Q: The target is the Spo0E-like sporulation regulatory protein from Sinobaca, possibly one domain of it: MSTPIHTKEQHLDYLQKQFGLIQQMVSGLPSDQADIEDLERLEKMLDNLMIKIQQFKPDWKEQGES

The starting nanobody, numbered sequentially like the target, is: QVQLQESGGGLVQPGGSLRLSCAASGLTFSDYLMGWFRQAPGKEREFVAMIDWDGHFTDYADSVKGRFTISRDNGKNTVYLQMDSLKPEDTAVYYCAASLYYFFFRYGYGGPSSWGQGTQVTVSS

The two are predicted to dock like this:
């Protein structure tokens, strides 16, 4: 079962992609048209990212314990 | 060389459901953000939904939130739009789009890498 290494790779890939998407959202905001809904979308994405990181932490600990 | 082909459109009664599919070829599908737009007669094409590379982030126009669900299957190079609780105002030609950039879907710039040819959805009693 190669799940520990594959899982860590998947988690890192997820983080890289989501931070890249956040960068696109921010860099593409038209300053003269951006509104509160743009910030709310960004906020929801950051909240989800925090939840995912919290979920990853136990998995990374378990890979070190058998 | 990038080709997108929509299917699953049709005639449905208000309150009904349809599932659209968009099969992709000529691209590395998992590298692309995918989305749907629609255009009603006499109106400009408008954003409906988008999904990121792996399905972890989705975004919807306010008019379809809670009724439409976008999904993708990277193993089949296909993106789907499940449309529930359909209304007459959902009547339109629905287009699949592929892009490297989120701001194409939400802000309309940066240009798409590809458009599909469209599939007609008609919601009428």

A: Every structure and binding outcome here is a prediction from modeled complexes, not a measurement.

Q: Where does the nanobody land with valine in place of Asp52, lysine in place of Arg106, glycine in place of Tyr107 and tryptophan in place of Tyr109?

A: Far below the start in predicted binding, with no reliable pose. Asp52's hydrogen bond to target Gln18 is given up, as is the Tyr107 side chain, which lies against target Gly28, Leu29 and Pro30 and hydrogen-bonds to Asp38. Either loss could matter. The start remains the current lead.

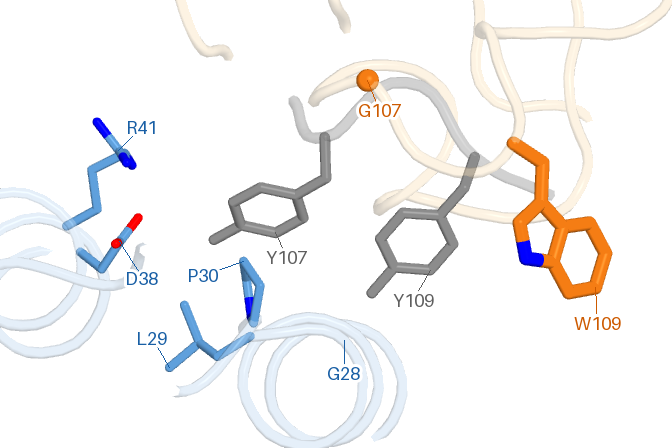
Glycine at 107 and tryptophan at 109, overlaid on the earlier pose near target Gly28, Pro30 and Asp38, with old side chains gray, new ones orange and target residues blue. Dashes in these pictures mark polar contacts in a single prediction; the text counts only contacts that most of the models share.

Q: Is valine in place of Tyr101, with leucine in place of Tyr109, an upgrade?

A: No, a predicted downgrade, and its placement is uncertain. In CDR3, Tyr101 only grazes target Gln24, while Tyr109 hydrogen-bonds to the backbone of target Gly28, which leucine's side chain cannot do.

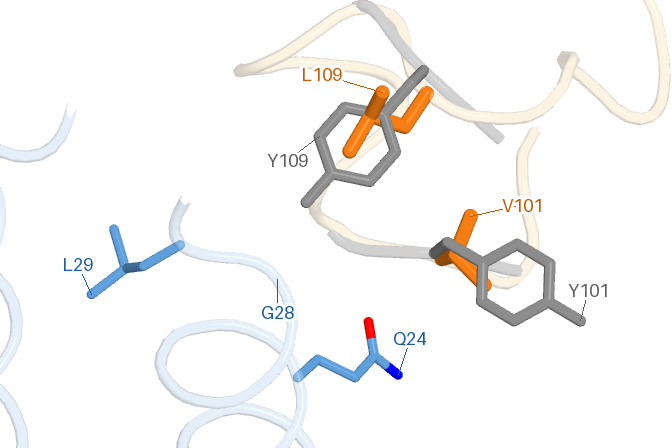
Leucine at 109 and valine at 101 near target Gln24, Gly28 and Leu29.

Q: Is this binder improved by serine in place of Asp54 and histidine in place of Tyr102?

A: It appears not; predicted binding worsens sharply, and no clear pose emerges. Serine cannot keep Asp54's salt bridge to target Lys17, and histidine may be too polar for target Leu21 and Met25, where Tyr102 rests.

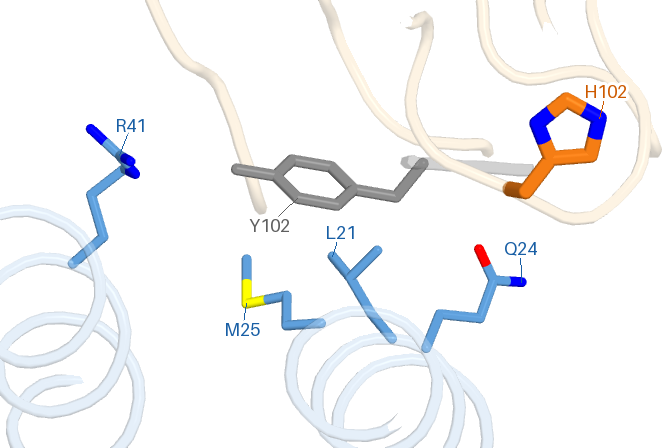
Histidine at 102, overlaid on the earlier pose near target Leu21, Gln24 and Met25.

Q: Would tyrosine in place of Phe57, tryptophan in place of Leu100 and leucine in place of both Tyr101 and Tyr107 improve our hit?

A: No, a large predicted setback. Phe57, in CDR2, normally covers target Leu21, Met25 and Met45. Without a trustworthy pose the cause is unclear, though leucine cannot reproduce Tyr107's hydrogen bond to target Asp38.

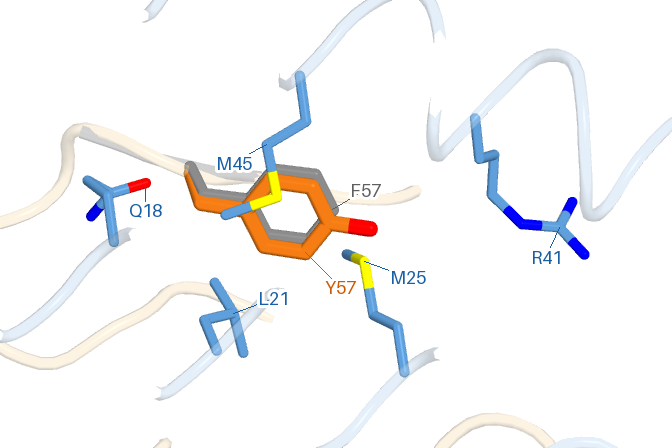
Tyrosine at 57, overlaid on the earlier pose near target Leu21, Met25 and Met45.

Q: What does tyrosine in place of Phe57, with serine in place of Tyr109, do to binding?

A: Nothing notable; predicted binding holds steady, and the current lead stays. The new ring covers the same hydrophobic patch. Ser109 loses touch with target Gly28, suggesting that contact is dispensable.

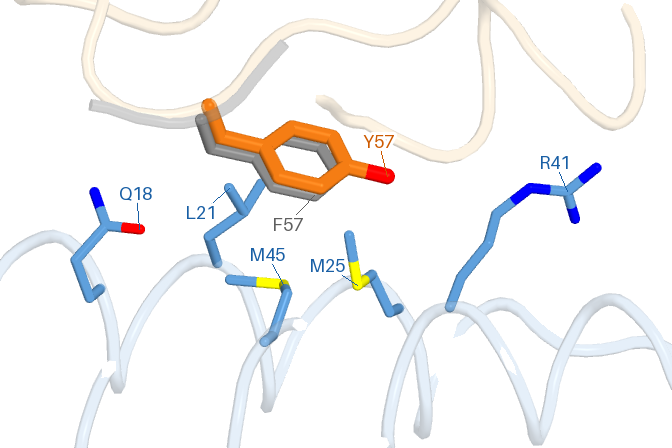
Tyrosine at 57 beside target Leu21, Met25 and Met45.

Q: Where does a design land with methionine in place of Phe57, isoleucine in place of both Asp59 and Tyr107, and glycine in place of Tyr109?

A: Far below the current lead in the predictions, without a convincing pose. Removing aromatic rings from both the target's hydrophobic patch and its Gly28 to Pro30 stretch may leave too little packing surface.

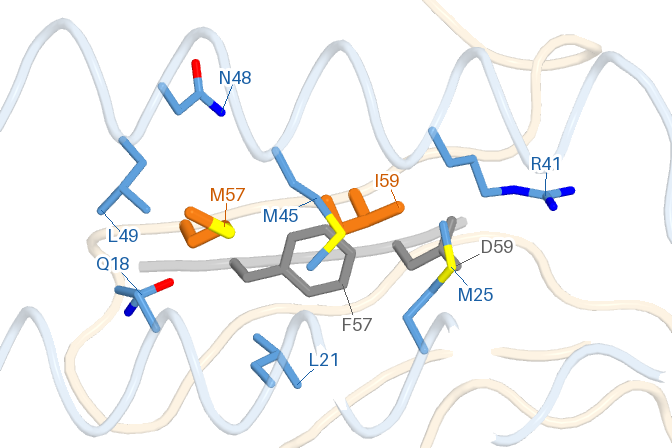
Methionine at 57 and isoleucine at 59 near target Met25, Arg41 and Met45.

Q: Is isoleucine in place of both Leu100 and Tyr102 an upgrade?

A: Yes, a predicted upgrade, and it becomes the current lead. Both positions keep their backbone hydrogen bonds to target Gln24, and Ile102 still sits against Leu21, Gln24 and Met25. Binder Leu33 now reaches target Leu21, while binder Tyr107 leaves target Gly28. A smaller nonpolar residue at 102 may fit more snugly, but the changes come together.

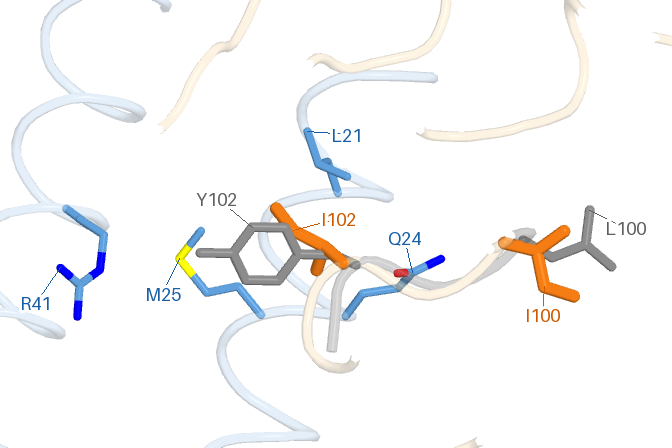
Isoleucines at 100 and 102 near target Leu21, Gln24 and Met25.

Q: Is this binder improved by lysine in place of Leu33, alanine in place of Asp52, threonine in place of Ile100 and isoleucine in place of Phe103?

A: It appears not; modeled binding worsens greatly, leaving no dependable pose. Possible causes include a charge beside target Leu21, the missing Asp52 bond to target Gln18, and loss of Phe103's ring against target Gln24 and Gly28.

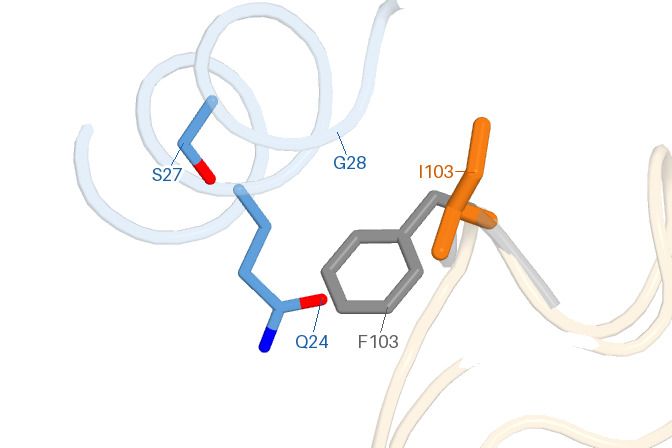
Isoleucine at 103, overlaid on the earlier pose near target Gln24, Ser27 and Gly28.

Q: Would tyrosine in place of Ile102, with aspartate in place of Gly111, improve our hit?

A: No, a predicted setback. Position 102 keeps its contacts, and binder Tyr107 regains target Gly28, but binder Leu33 and Phe103 lose target Leu21 and Gly28, respectively. Position 111 makes no lasting contact either way, which points toward the bulkier 102, although aspartate could affect the loop's shape.

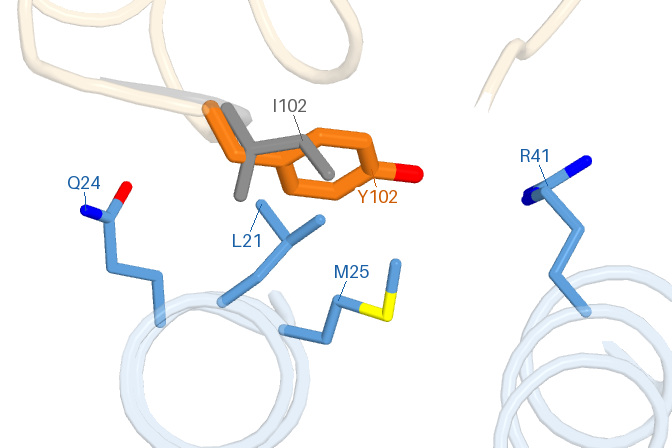
Tyrosine at 102 beside target Leu21, Gln24 and Met25.

Q: What does tryptophan in place of Phe57, with serine in place of Asp59, do to binding?

A: It greatly weakens predicted binding, and the pose becomes uncertain. In the current lead, Asp59 forms a salt bridge with target Arg41, which serine cannot supply. Tryptophan may also be too large for Phe57's site.

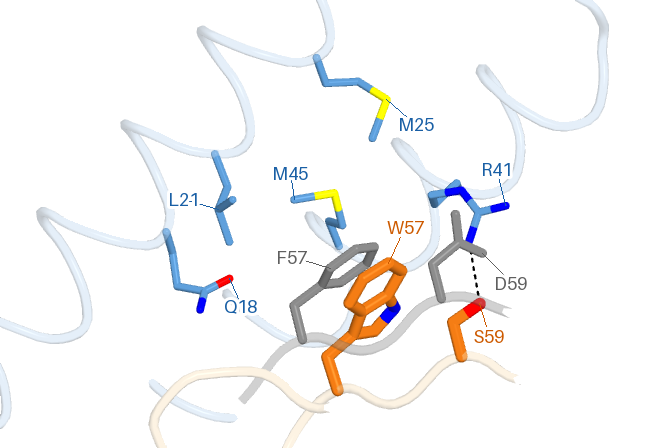
Tryptophan at 57 and serine at 59 near target Met25, Arg41 and Met45.

Q: Where does a design land with valine in place of Ile102, methionine in place of Phe103, leucine in place of Arg106 and glutamine in place of Tyr109?

A: Far above the current lead in predicted binding, so all four changes carry forward. Val102 keeps isoleucine's contacts, and flexible Met103 adds target Met25 and Leu29. Leu106 removes a positive charge beside target Arg41 while touching both it and Met25. Gln109 trades packing against target Pro30 for a hydrogen bond to the Gly28 backbone. Fuller packing and less repulsion plausibly contribute, though no change is isolated.

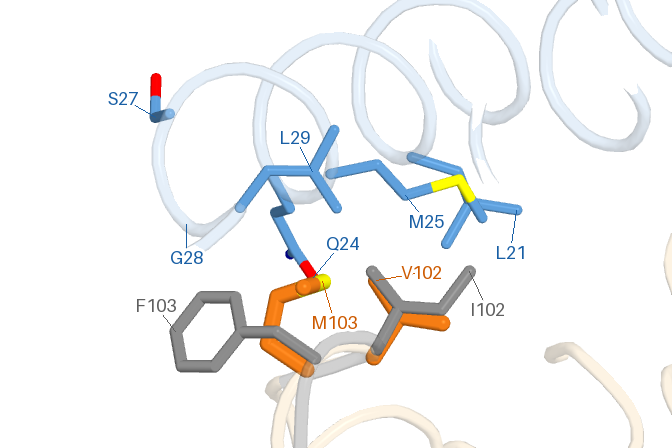
Valine at 102 and methionine at 103 near target Leu21, Gln24, Met25 and Leu29.

Q: Is it an upgrade to put asparagine in place of Ile100, aspartate in place of Tyr101, lysine in place of Tyr107 and serine in place of Gln109?

A: No, a steep predicted downgrade. Lys107 gains salt bridges to target Asp35 and Asp38, but sits near positive Arg41 and gives up tyrosine's packing on Leu29 and Pro30. Binder Ser109, Asp54 and Phe57 also lose their links to target Gly28, Lys17 and Met25, respectively. The new charge pairs apparently cannot compensate.

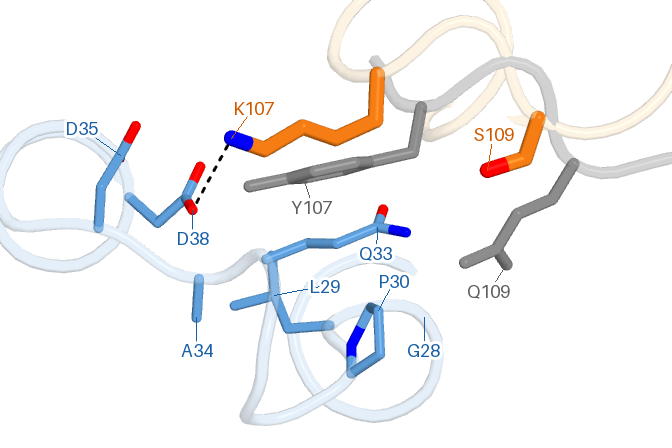
Lysine at 107 and serine at 109 near target Gly28, Pro30, Asp35 and Asp38.

Q: Is this binder improved by glutamine in place of Met103 and tryptophan in place of Leu106?

A: It appears not; predicted binding is about the same, and the current lead stays. Gln103 packs less widely but hydrogen-bonds to the backbone of target Met25, and Trp106, also uncharged, keeps leucine's contacts. Gains elsewhere, including a bond to target Lys44, may offset reduced packing on target Leu21.

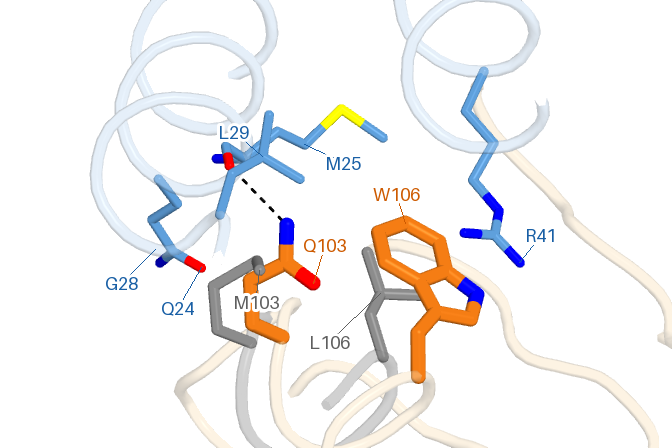
Glutamine at 103 and tryptophan at 106 near target Met25, Gly28 and Arg41.

Q: Would asparagine in place of Asp52, tyrosine in place of Phe57, threonine in place of Asp59 and isoleucine in place of Leu106 improve our hit?

A: No, a major predicted setback, with no settled pose. The changes look mild, but three alter residues touching target Arg41, and threonine cannot keep that salt bridge. Asparagine may also disturb the bond to target Gln18.

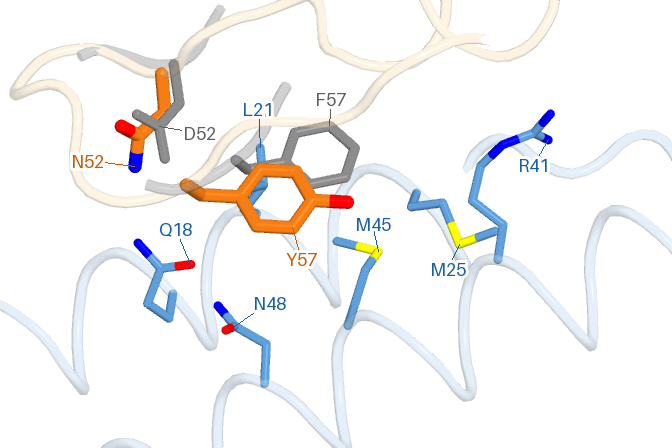
Tyrosine at 57 and asparagine at 52 near target Gln18, Leu21 and Arg41.

Q: What does tyrosine in place of Leu33, with glutamine in place of Trp53, do to binding?

A: It weakens modeled binding severely, and the nanobody cannot be placed reliably. Leu33 in CDR1 and Trp53 in CDR2 both lean on target Leu21, with Trp53 also covering Lys17. Glutamine lacks that broad nonpolar face, and tyrosine may crowd the site.

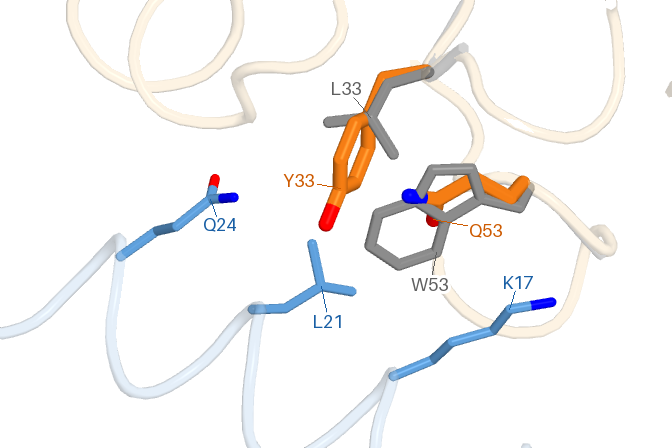
Glutamine at 53 and tyrosine at 33, overlaid on the earlier pose near target Lys17, Leu21 and Gln24.

Q: Where does a design land with tyrosine in place of Phe57 and arginine in place of Leu106?

A: Below the current lead, by prediction. Arg106 loses target Met25 and again brings like charge near target Arg41, which Tyr57 does not pack against here. Since tyrosine at 57 is tolerated in an earlier pairing, arginine is the likelier cause.

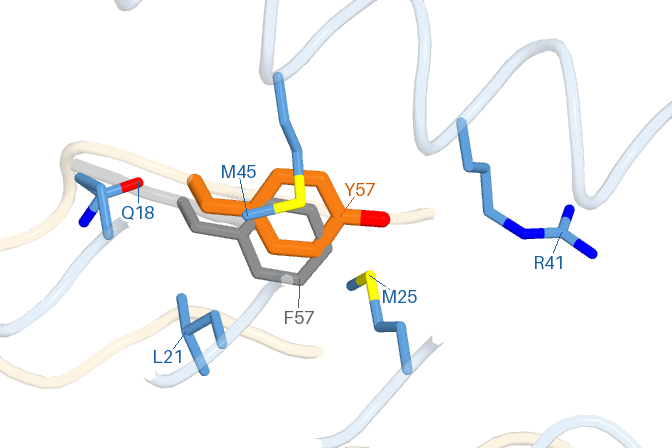
Tyrosine at 57 near target Leu21, Met25, Arg41 and Met45.

Q: Is lysine in place of Phe57, with proline in place of Tyr107, an upgrade?

A: No, a large predicted downgrade, lacking a credible pose. Lysine would bring positive charge to the hydrophobic patch beside target Arg41. Proline cannot bond to target Asp38 and may distort CDR3.

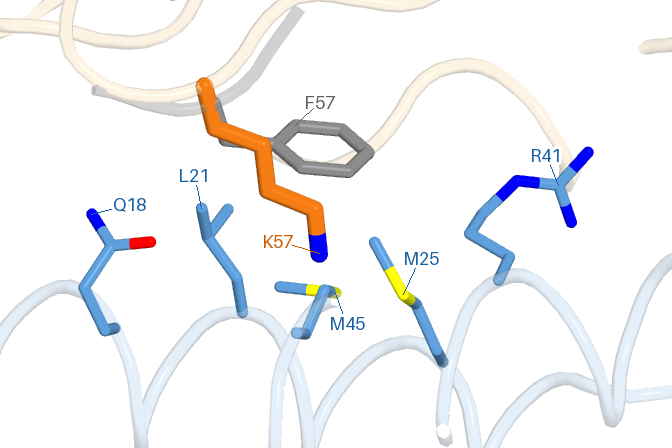
Lysine at 57, overlaid on the earlier pose near target Leu21, Met25 and Arg41.

Q: Is this binder improved by tyrosine in place of Phe57 and aspartate in place of Ile100?

A: It appears not; predicted binding holds level, and the current lead stays. Tyr57 keeps the ring's packing and adds a hydrogen bond to target Arg41. Position 100 bonds to target Gln24 through its backbone, which probably explains why such a different side chain is tolerated.

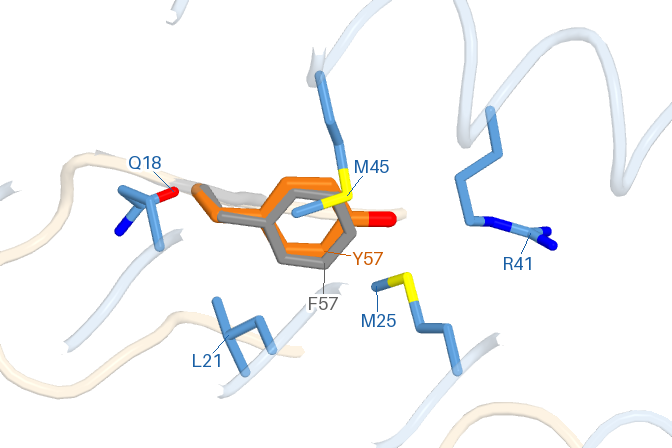
Tyrosine at 57 beside target Met25, Arg41 and Met45.

Q: Which design is best overall?

A: The one carrying Ile100, Val102, Met103, Leu106 and Gln109. It is predicted to bind far better than the start, with moderate confidence in its interface: QVQLQESGGGLVQPGGSLRLSCAASGLTFSDYLMGWFRQAPGKEREFVAMIDWDGHFTDYADSVKGRFTISRDNGKNTVYLQMDSLKPEDTAVYYCAASIYVMFFLYGQGGPSSWGQGTQVTVSS

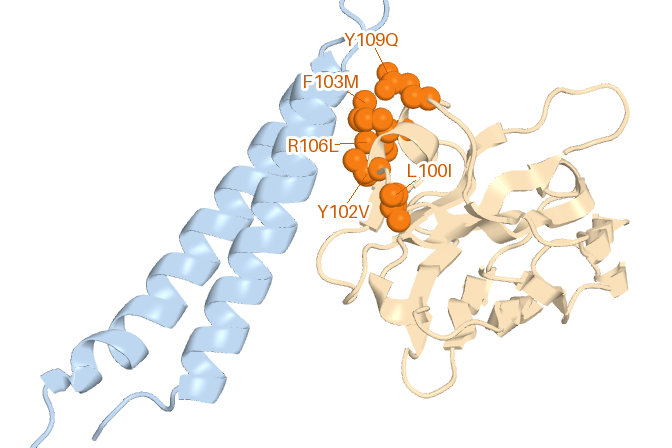
The final complex, with the target pale blue, the binder pale orange and side chains that differ from the start as orange spheres.

Q: What does this target want from a binder?

A: The predictions favor nonpolar cover over target Leu21, Met25 and Met45. On the binder, that means Leu33, Trp53, phenylalanine or sometimes tyrosine at 57, a compact hydrophobic residue at 102, a flexible one at 103 and an uncharged one at 106. Around that core, they favor binder Asp52, Asp54 and Asp59 facing target Gln18, Lys17 and Arg41, and binder Tyr107 lying on the target's Leu29 and Pro30 while bonding to Asp38. Binder positions 100 and 102 hold target Gln24 through their backbones, and 109 seems fairly tolerant.

Because the changes come in groups, each preference is an inference. The predictions argue against positive charge near target Arg41, removing those three aspartates, and giving up the aromatic rings at binder positions 53, 57 and 107.